The target is a UspA domain-containing protein from Acidobacteriota.

Target sequence: MISRVIVGVDFSDASRAALSRASAWAHRLGVPLVVVHVLQPPAPMLPEAQIALPDPAWLQSMEAHAREHLLQWLEPFGEAAVEVKWGSPAEELVGMADKDALLVVAQVGHSRIERLLFGSTAARVVKHAPCDVLVVREGAAS

Starting binder sequence: MTVREMLLMQLEQYGELAEDKLEKLKEAIKEYKKKGSPKTLKDLKNAINDFKYRAFNFKEMAEYVAKALSQ

Computed backbone of the complex, before any changes:
Amino acid sequence: MISRVIVGVDFSDASRAALSRASAWAHRLGVPLVVVHVLQPPAPMLPEAQIALPDPAWLQSMEAHAREHLLQWLEPFGEAAVEVKWGSPAEELVGMADKDALLVVAQVGHSRIERLLFGSTAARVVKHAPCDVLVVREGAAS
Amino acid sequence: MTVREMLLMQLEQYGELAEDKLEKLKEAIKEYKKKGSPKTLKDLKNAINDFKYRAFNFKEMAEYVAKALSQ
């Protein structure tokens, strides 16, 4: 039995469609909606590069602005839990789910690099999720 | 790929995201000026907020990268 819906949002048009679909499912099922945005760290953590970490204040500012923007996106959909994570979108989304979740992701991203990475996000989520995954096409929100 | 190259690539990605939202904002401005309806006003407000967020991120990443490259 699905006990909650989890949706990944990268603030693209495709993820707005994913959010709309996830909100509709959470409402129909009468379960909580969790909306997640994943921020990519500025640099990979390599032994040679580990000294270049950003100020904690910078990280907190990035998190606060992302949370505020998520809340603005959520305004038309009503009540939802908001989560801002740092890391890889696929890894963070899969890590939040258990077998009783429905994970919702958009099919594609916008730029050539982001389209590859975002498409990679959907593929990795489908491959590794401990639960059912709904992959939303941009036109499907209607 | 070096850390410097990764940071520059990340900065480029942030810039592309901001540019995309700026283009959508320009379109929303044109539609609101043409129609002036409650819907076009809502679309304009959403486009402003989306651009504001991406412009903030781009500015913050640019400042961080400039500092990191100055080492």

All structures and binding outcomes described here are computational predictions, not experimental measurements.

## Trial 1

The binder substitutions E60→M/Y64→L score above the starting design and are carried forward in the reference, the best design so far. Both lie in helix 2. M60 loses the glutamate's side-chain hydrogen bond to target W58 but keeps the backbone one, along with the packing against target W58 and M62. L64 gives up a hydrogen bond to the backbone of target A52 while still resting on target P42, P54 and W58. Binder Y14 and F56 gain contacts with target M62 and S61, respectively. This largely nonpolar patch may favor plain hydrophobic side chains, although neither substitution can be credited alone.

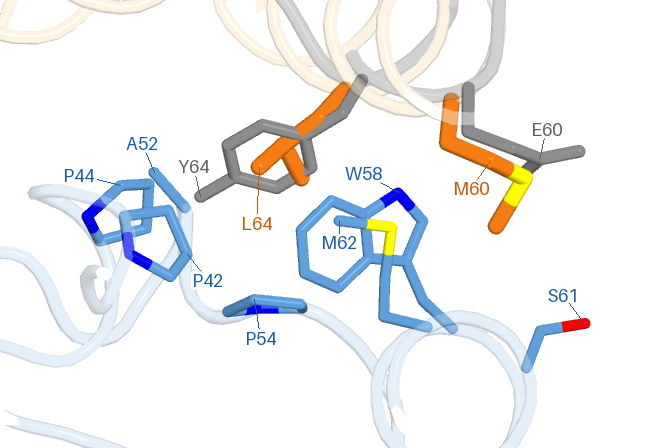
E60→M/Y64→L near target P42, P54, W58 and M62, with old side chains in gray, new ones in orange and target residues in blue. Dashes in these pictures mark polar contacts in a single prediction; some don't hold up in repeat predictions, and the text doesn't count them.

## Trial 2

D50→S/F56→R, in helix 2, scores below the reference. Binder D50 forms a salt bridge with target R16 and hydrogen bonds with target H69 and W73, whereas the short, neutral serine only grazes H69. Binder R56 stays against target H65 and adds a hydrogen bond to it, but leaves target S61. Loss of the aspartate's polar network is a plausible cause, though the arginine may contribute.

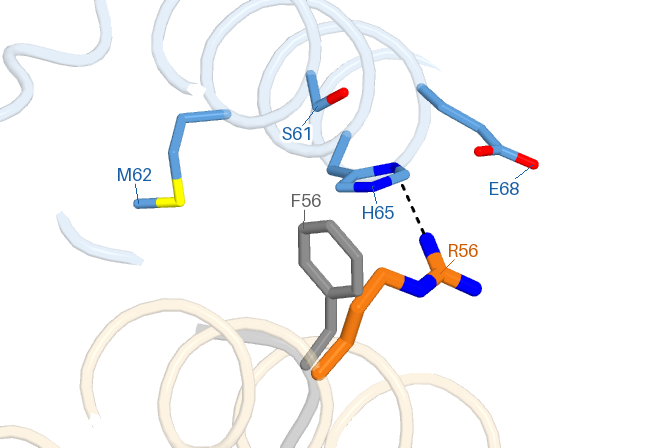
F56→R beside target S61, M62, H65 and E68.

## Trial 3

With L17→F in helix 1, the design scores about level with the reference, and leucine is retained. Either side chain lies against target H110, so the larger aromatic ring finds no additional partner.

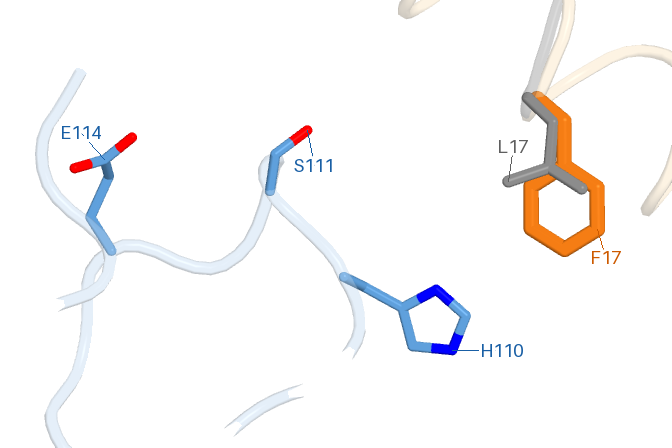
L17→F near target H110, S111 and E114.

## Trial 4

The pair L17→H/N49→K scores below the reference. In helix 1, the more polar histidine does not sustain the leucine's contact with target H110. In helix 2, lysine packs against target Q72 as asparagine does. The lost contact may explain the decline, but its effect cannot be separated from that of the added positive charge.

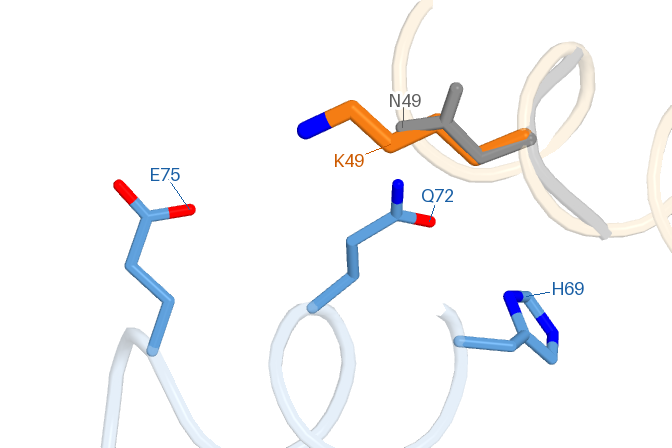
N49→K alongside target H69, Q72 and E75.

## Trial 5

V3→I scores much the same as the reference and is not adopted. This residue near the start of helix 1 shifts its contact from target A49 to target I51, apparently an even exchange of one small hydrophobic contact for another.

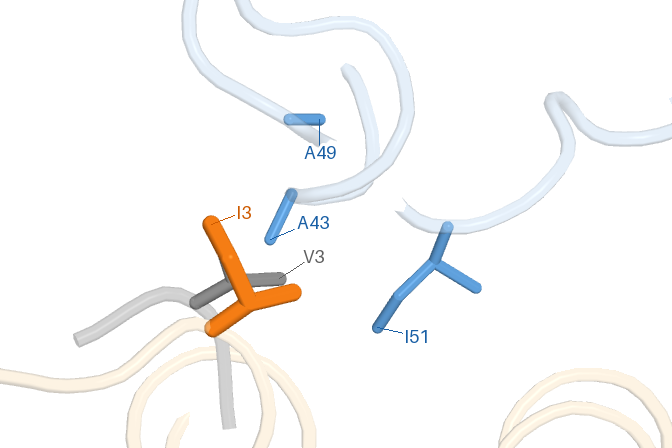
V3→I with target A43, A49 and I51.

## Trial 6

Q71→A, in the loop at the binder's C terminus, scores on a par with the reference, which stays unchanged. Glutamine only brushes target I51 and A52, and alanine makes no lasting contact, so there seems to be little to lose here.

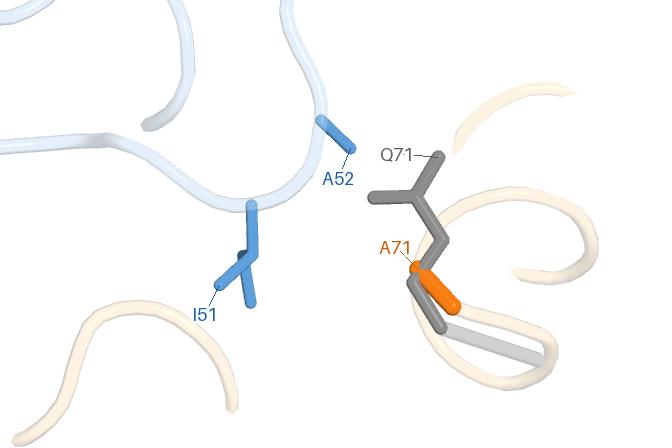
Q71→A near target I51 and A52.

## Trial 7

The single substitution M61→Y scores above the reference and is carried forward. From helix 2, methionine scarcely reaches target P42 and W58. Tyrosine packs against both and forms a hydrogen bond to the backbone of target Q40. Meanwhile, target M62 gains a contact with binder F56 and loses one with binder Y14. Aromatic rings fit well against proline and tryptophan, and the fuller packing together with the hydrogen bond probably accounts for the predicted gain in binding.

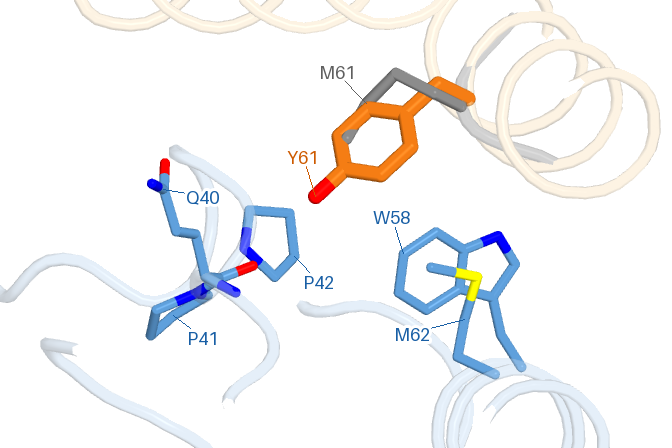
M61→Y among target Q40, P41, P42, W58 and M62.

## Trial 8

M6→Q, in helix 1, scores about even with the new reference and is not retained. Methionine packs against target A43, while glutamine only skims target A43 and L46. Loosening this contact appears to cost little.

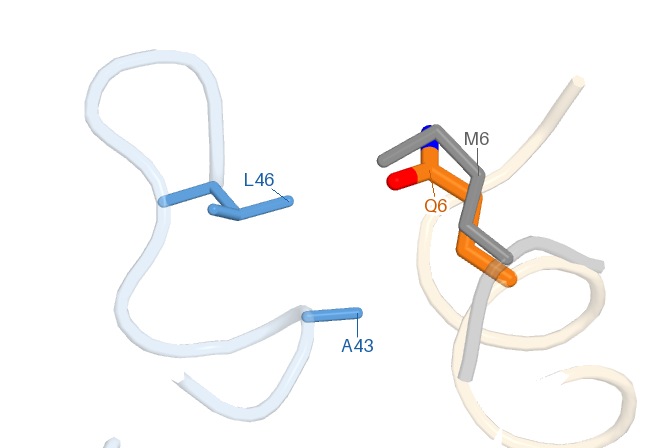
M6→Q beside target A43 and L46.

## Trial 9

Together, M6→W/M60→F score far below the reference. Binder W6 contacts target P42 instead of A43. Binder F60 still lies on target W58 and M62 but lacks the backbone hydrogen bond to W58. In addition, binder Q10 loses its packing against target P42 and its hydrogen bonds to the target backbone at P41 and A43. One or both bulky rings may disturb the fit, with effects that extend to an unchanged residue.

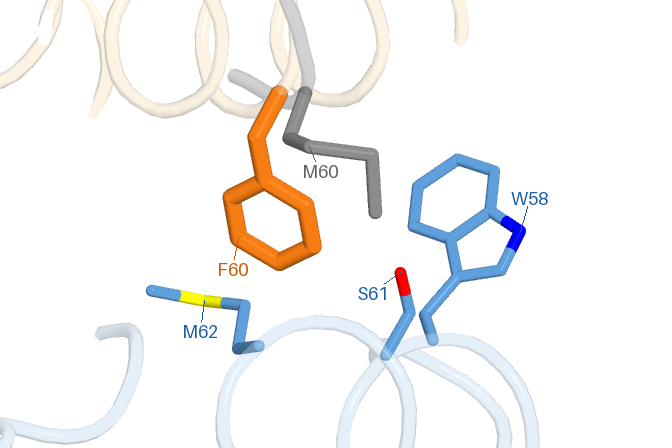
M60→F against target W58, S61 and M62.

## Trial 10

Y14→K/L64→A scores below the reference. In helix 1, Y14 has no persistent target contact, and lysine introduces a hydrogen bond to target Q40. In helix 2, alanine keeps only a marginal contact with target W58, where leucine covers target P42, P54 and W58. Binder Q10 also gains a contact with target Q40, and binder M6 leaves target A43. The likeliest reading is that the new contacts do not make up for uncovering the hydrophobic patch.

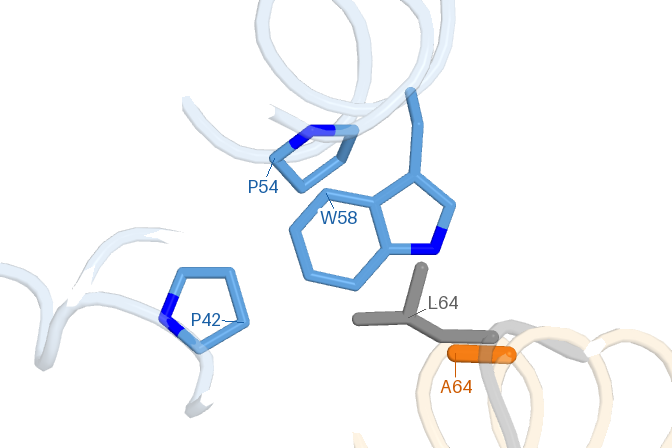
L64→A facing target P42, P54 and W58.

## Trial 11

L64→M scores neither clearly above nor below the reference, so leucine stays. Methionine reaches the same target residues, P42, P54 and W58, suggesting that this patch accepts either nonpolar side chain of roughly this size.

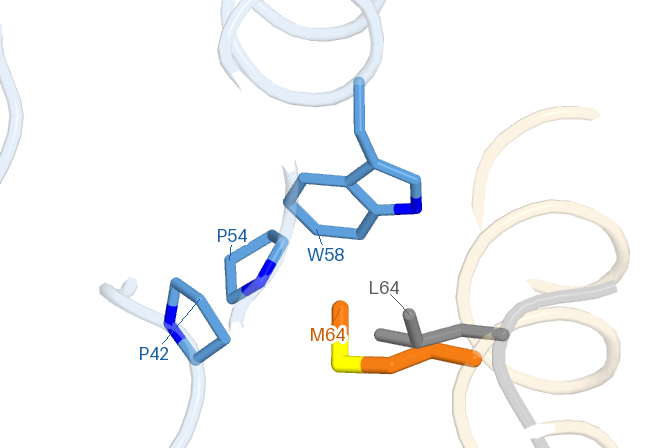
L64→M with target P42, P54 and W58.

## Trial 12

With R54→L/Y61→F, both in helix 2, the design scores far below the reference. Binder R54 forms a hydrogen bond to the backbone of target D10 and lies against target F11, and the shorter leucine maintains neither interaction. Binder F61 preserves the ring packing against target P42 and W58 but has no hydroxyl to offer the backbone of target Q40. Each substitution thus removes a link to the target backbone, which plausibly explains the drop, though their shares are unknown.

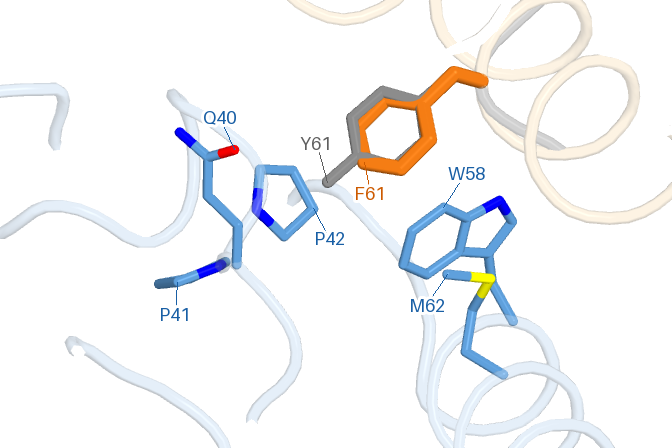
Y61→F near target Q40, P42 and W58.

## Trial 13

L7→I/Y53→L scores far below the reference. In helix 1, isoleucine keeps the contact with target P44 but loses target A43. In helix 2, leucine still meets target F11, H65 and H69 but no longer reaches target A66. Binder K21 also loses its hydrogen bond to the backbone of target F11. Leucine may fill this ring-lined site less well than a long, flat tyrosine, although the change at binder position 7 may matter too.

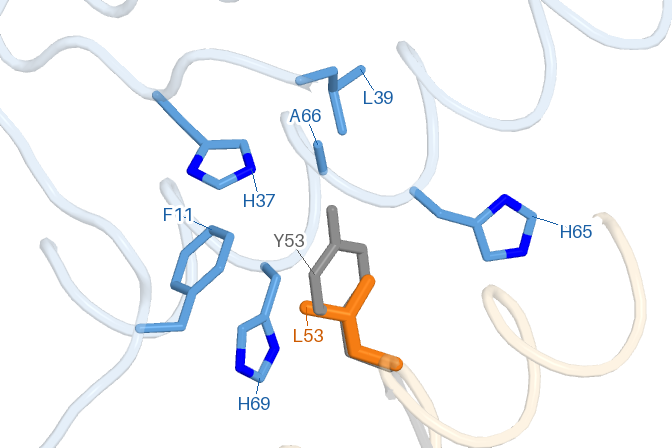
Y53→L among target F11, H37, L39, H65, A66 and H69.

## Trial 14

The combination Y53→K/Y61→R scores far below the reference. The variant cannot be placed reliably on the target, so its contacts are unknown. In the reference, binder Y53 sits against target F11, H65, A66 and H69, and binder Y61 engages target Q40, P42 and W58. Flexible, charged side chains are costly to bury and are presumably poor replacements for one or both rings.

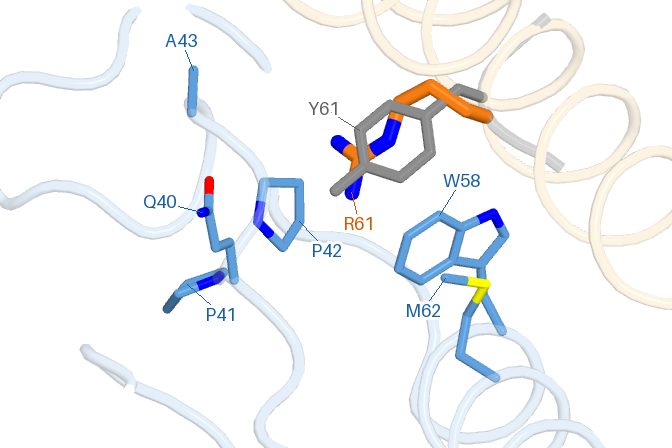
Y61→R, with the variant superimposed on the reference pose, near target Q40, P42, W58 and M62.

## Trial 15

R4→F, in helix 1, scores about the same as the reference and is not kept. Arginine makes only glancing contact with target I51, and phenylalanine finds no stable partner. Binder M6 loses its contact with target A43 at no evident cost, consistent with trial 8.

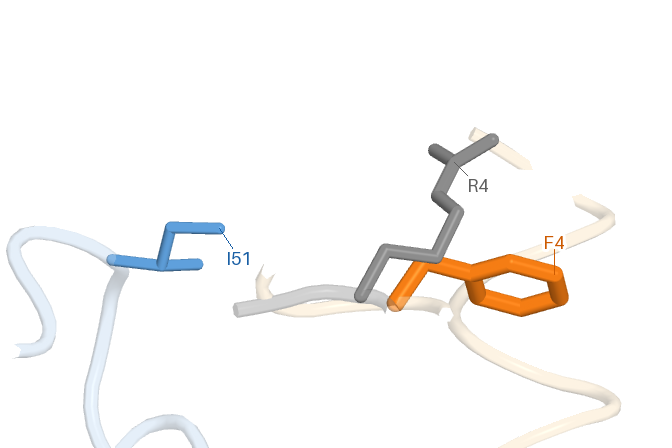
R4→F near target I51.

## Trial 16

A design carrying K24→E/Y53→F scores below the reference. In helix 1, K24 forms a salt bridge with target D13, whereas glutamate places a negative charge beside that aspartate. Binder F53 retains the tyrosine's packing against target F11, H65, A66 and H69, and binder Y61 gains a contact with target M62. Charge repulsion is the more apparent explanation, but a cost from the missing hydroxyl is not excluded.

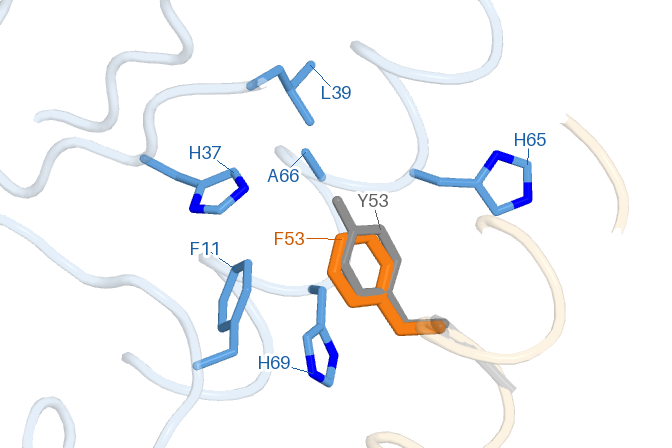
Y53→F among target F11, H65, A66 and H69.

## Trial 17

N49→A, in helix 2, scores level with the reference, or nearly so, and asparagine remains. Alanine still touches target Q72, which gains a hydrogen bond with binder N46. The amide at binder position 49 therefore seems dispensable.

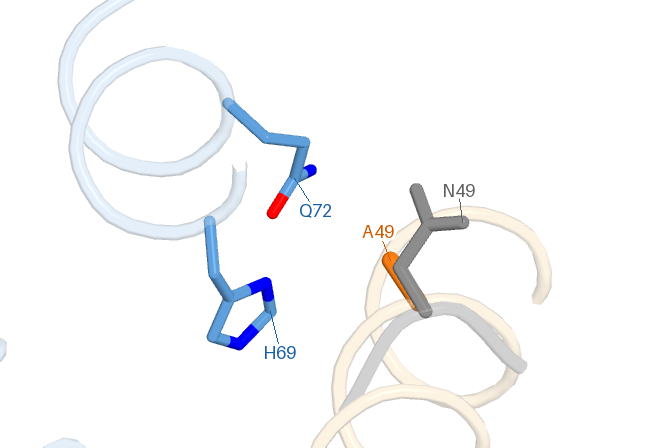
N49→A beside target H69 and Q72.

## Trial 18

L7→F/L64→V scores below the reference. Binder F7 holds target A43 but loses P44, and the shorter binder V64 holds target P54 and W58 but loses P42. New contacts arise between binder M6 and target P44 and between binder Y61 and target M62. These apparently do not offset the packing lost at the two target prolines, though neither substitution is tested alone.

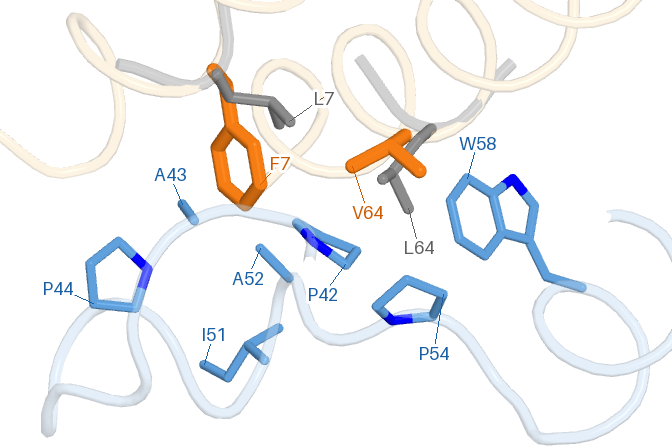
L7→F/L64→V around target P42, A43, P44, P54 and W58.

## Final design

The best design overall is the reference established in trial 7, which carries E60→M/M61→Y/Y64→L. It scores far above the starting design, and its interface is predicted with confidence.

Final binder sequence: MTVREMLLMQLEQYGELAEDKLEKLKEAIKEYKKKGSPKTLKDLKNAINDFKYRAFNFKMYAELVAKALSQ

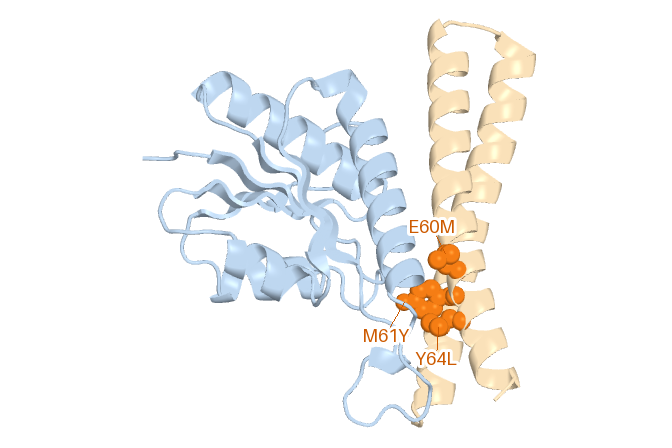
The whole final complex, with the target in pale blue, the binder in pale orange and the side chains introduced by E60→M/M61→Y/Y64→L as orange spheres.

## What the predictions favor

The predictions favor a binder whose helix 2 covers target P42, P54, W58 and M62 with nonpolar side chains: methionine at position 60, tyrosine at 61, and leucine or methionine at 64. Binder Y61, which also hydrogen-bonds to the backbone of target Q40, is the only gain traced to a single substitution. The other preferences rest largely on paired substitutions and are less certain.

Binder position 53 appears to need an aromatic ring against target F11, H65, A66 and H69. Around it, the favored binder has an acidic D50 for target R16, H69 and W73, a basic K24 for target D13, and long hydrogen-bond donors, R54 and K21, for the target backbone at D10 and F11. On helix 1, binder L7 and Q10 supply packing and hydrogen bonds along target P41 to P44.

Binder positions 3, 4, 6, 17, 49 and 71 each tolerate a single substitution without benefit. The predictions argue against combinations that shrink binder position 64, reshape L7, put bulky rings at 6 and 60, place charges at 53 and 61, remove the polar contacts of D50 or R54, or set a negative charge beside target D13.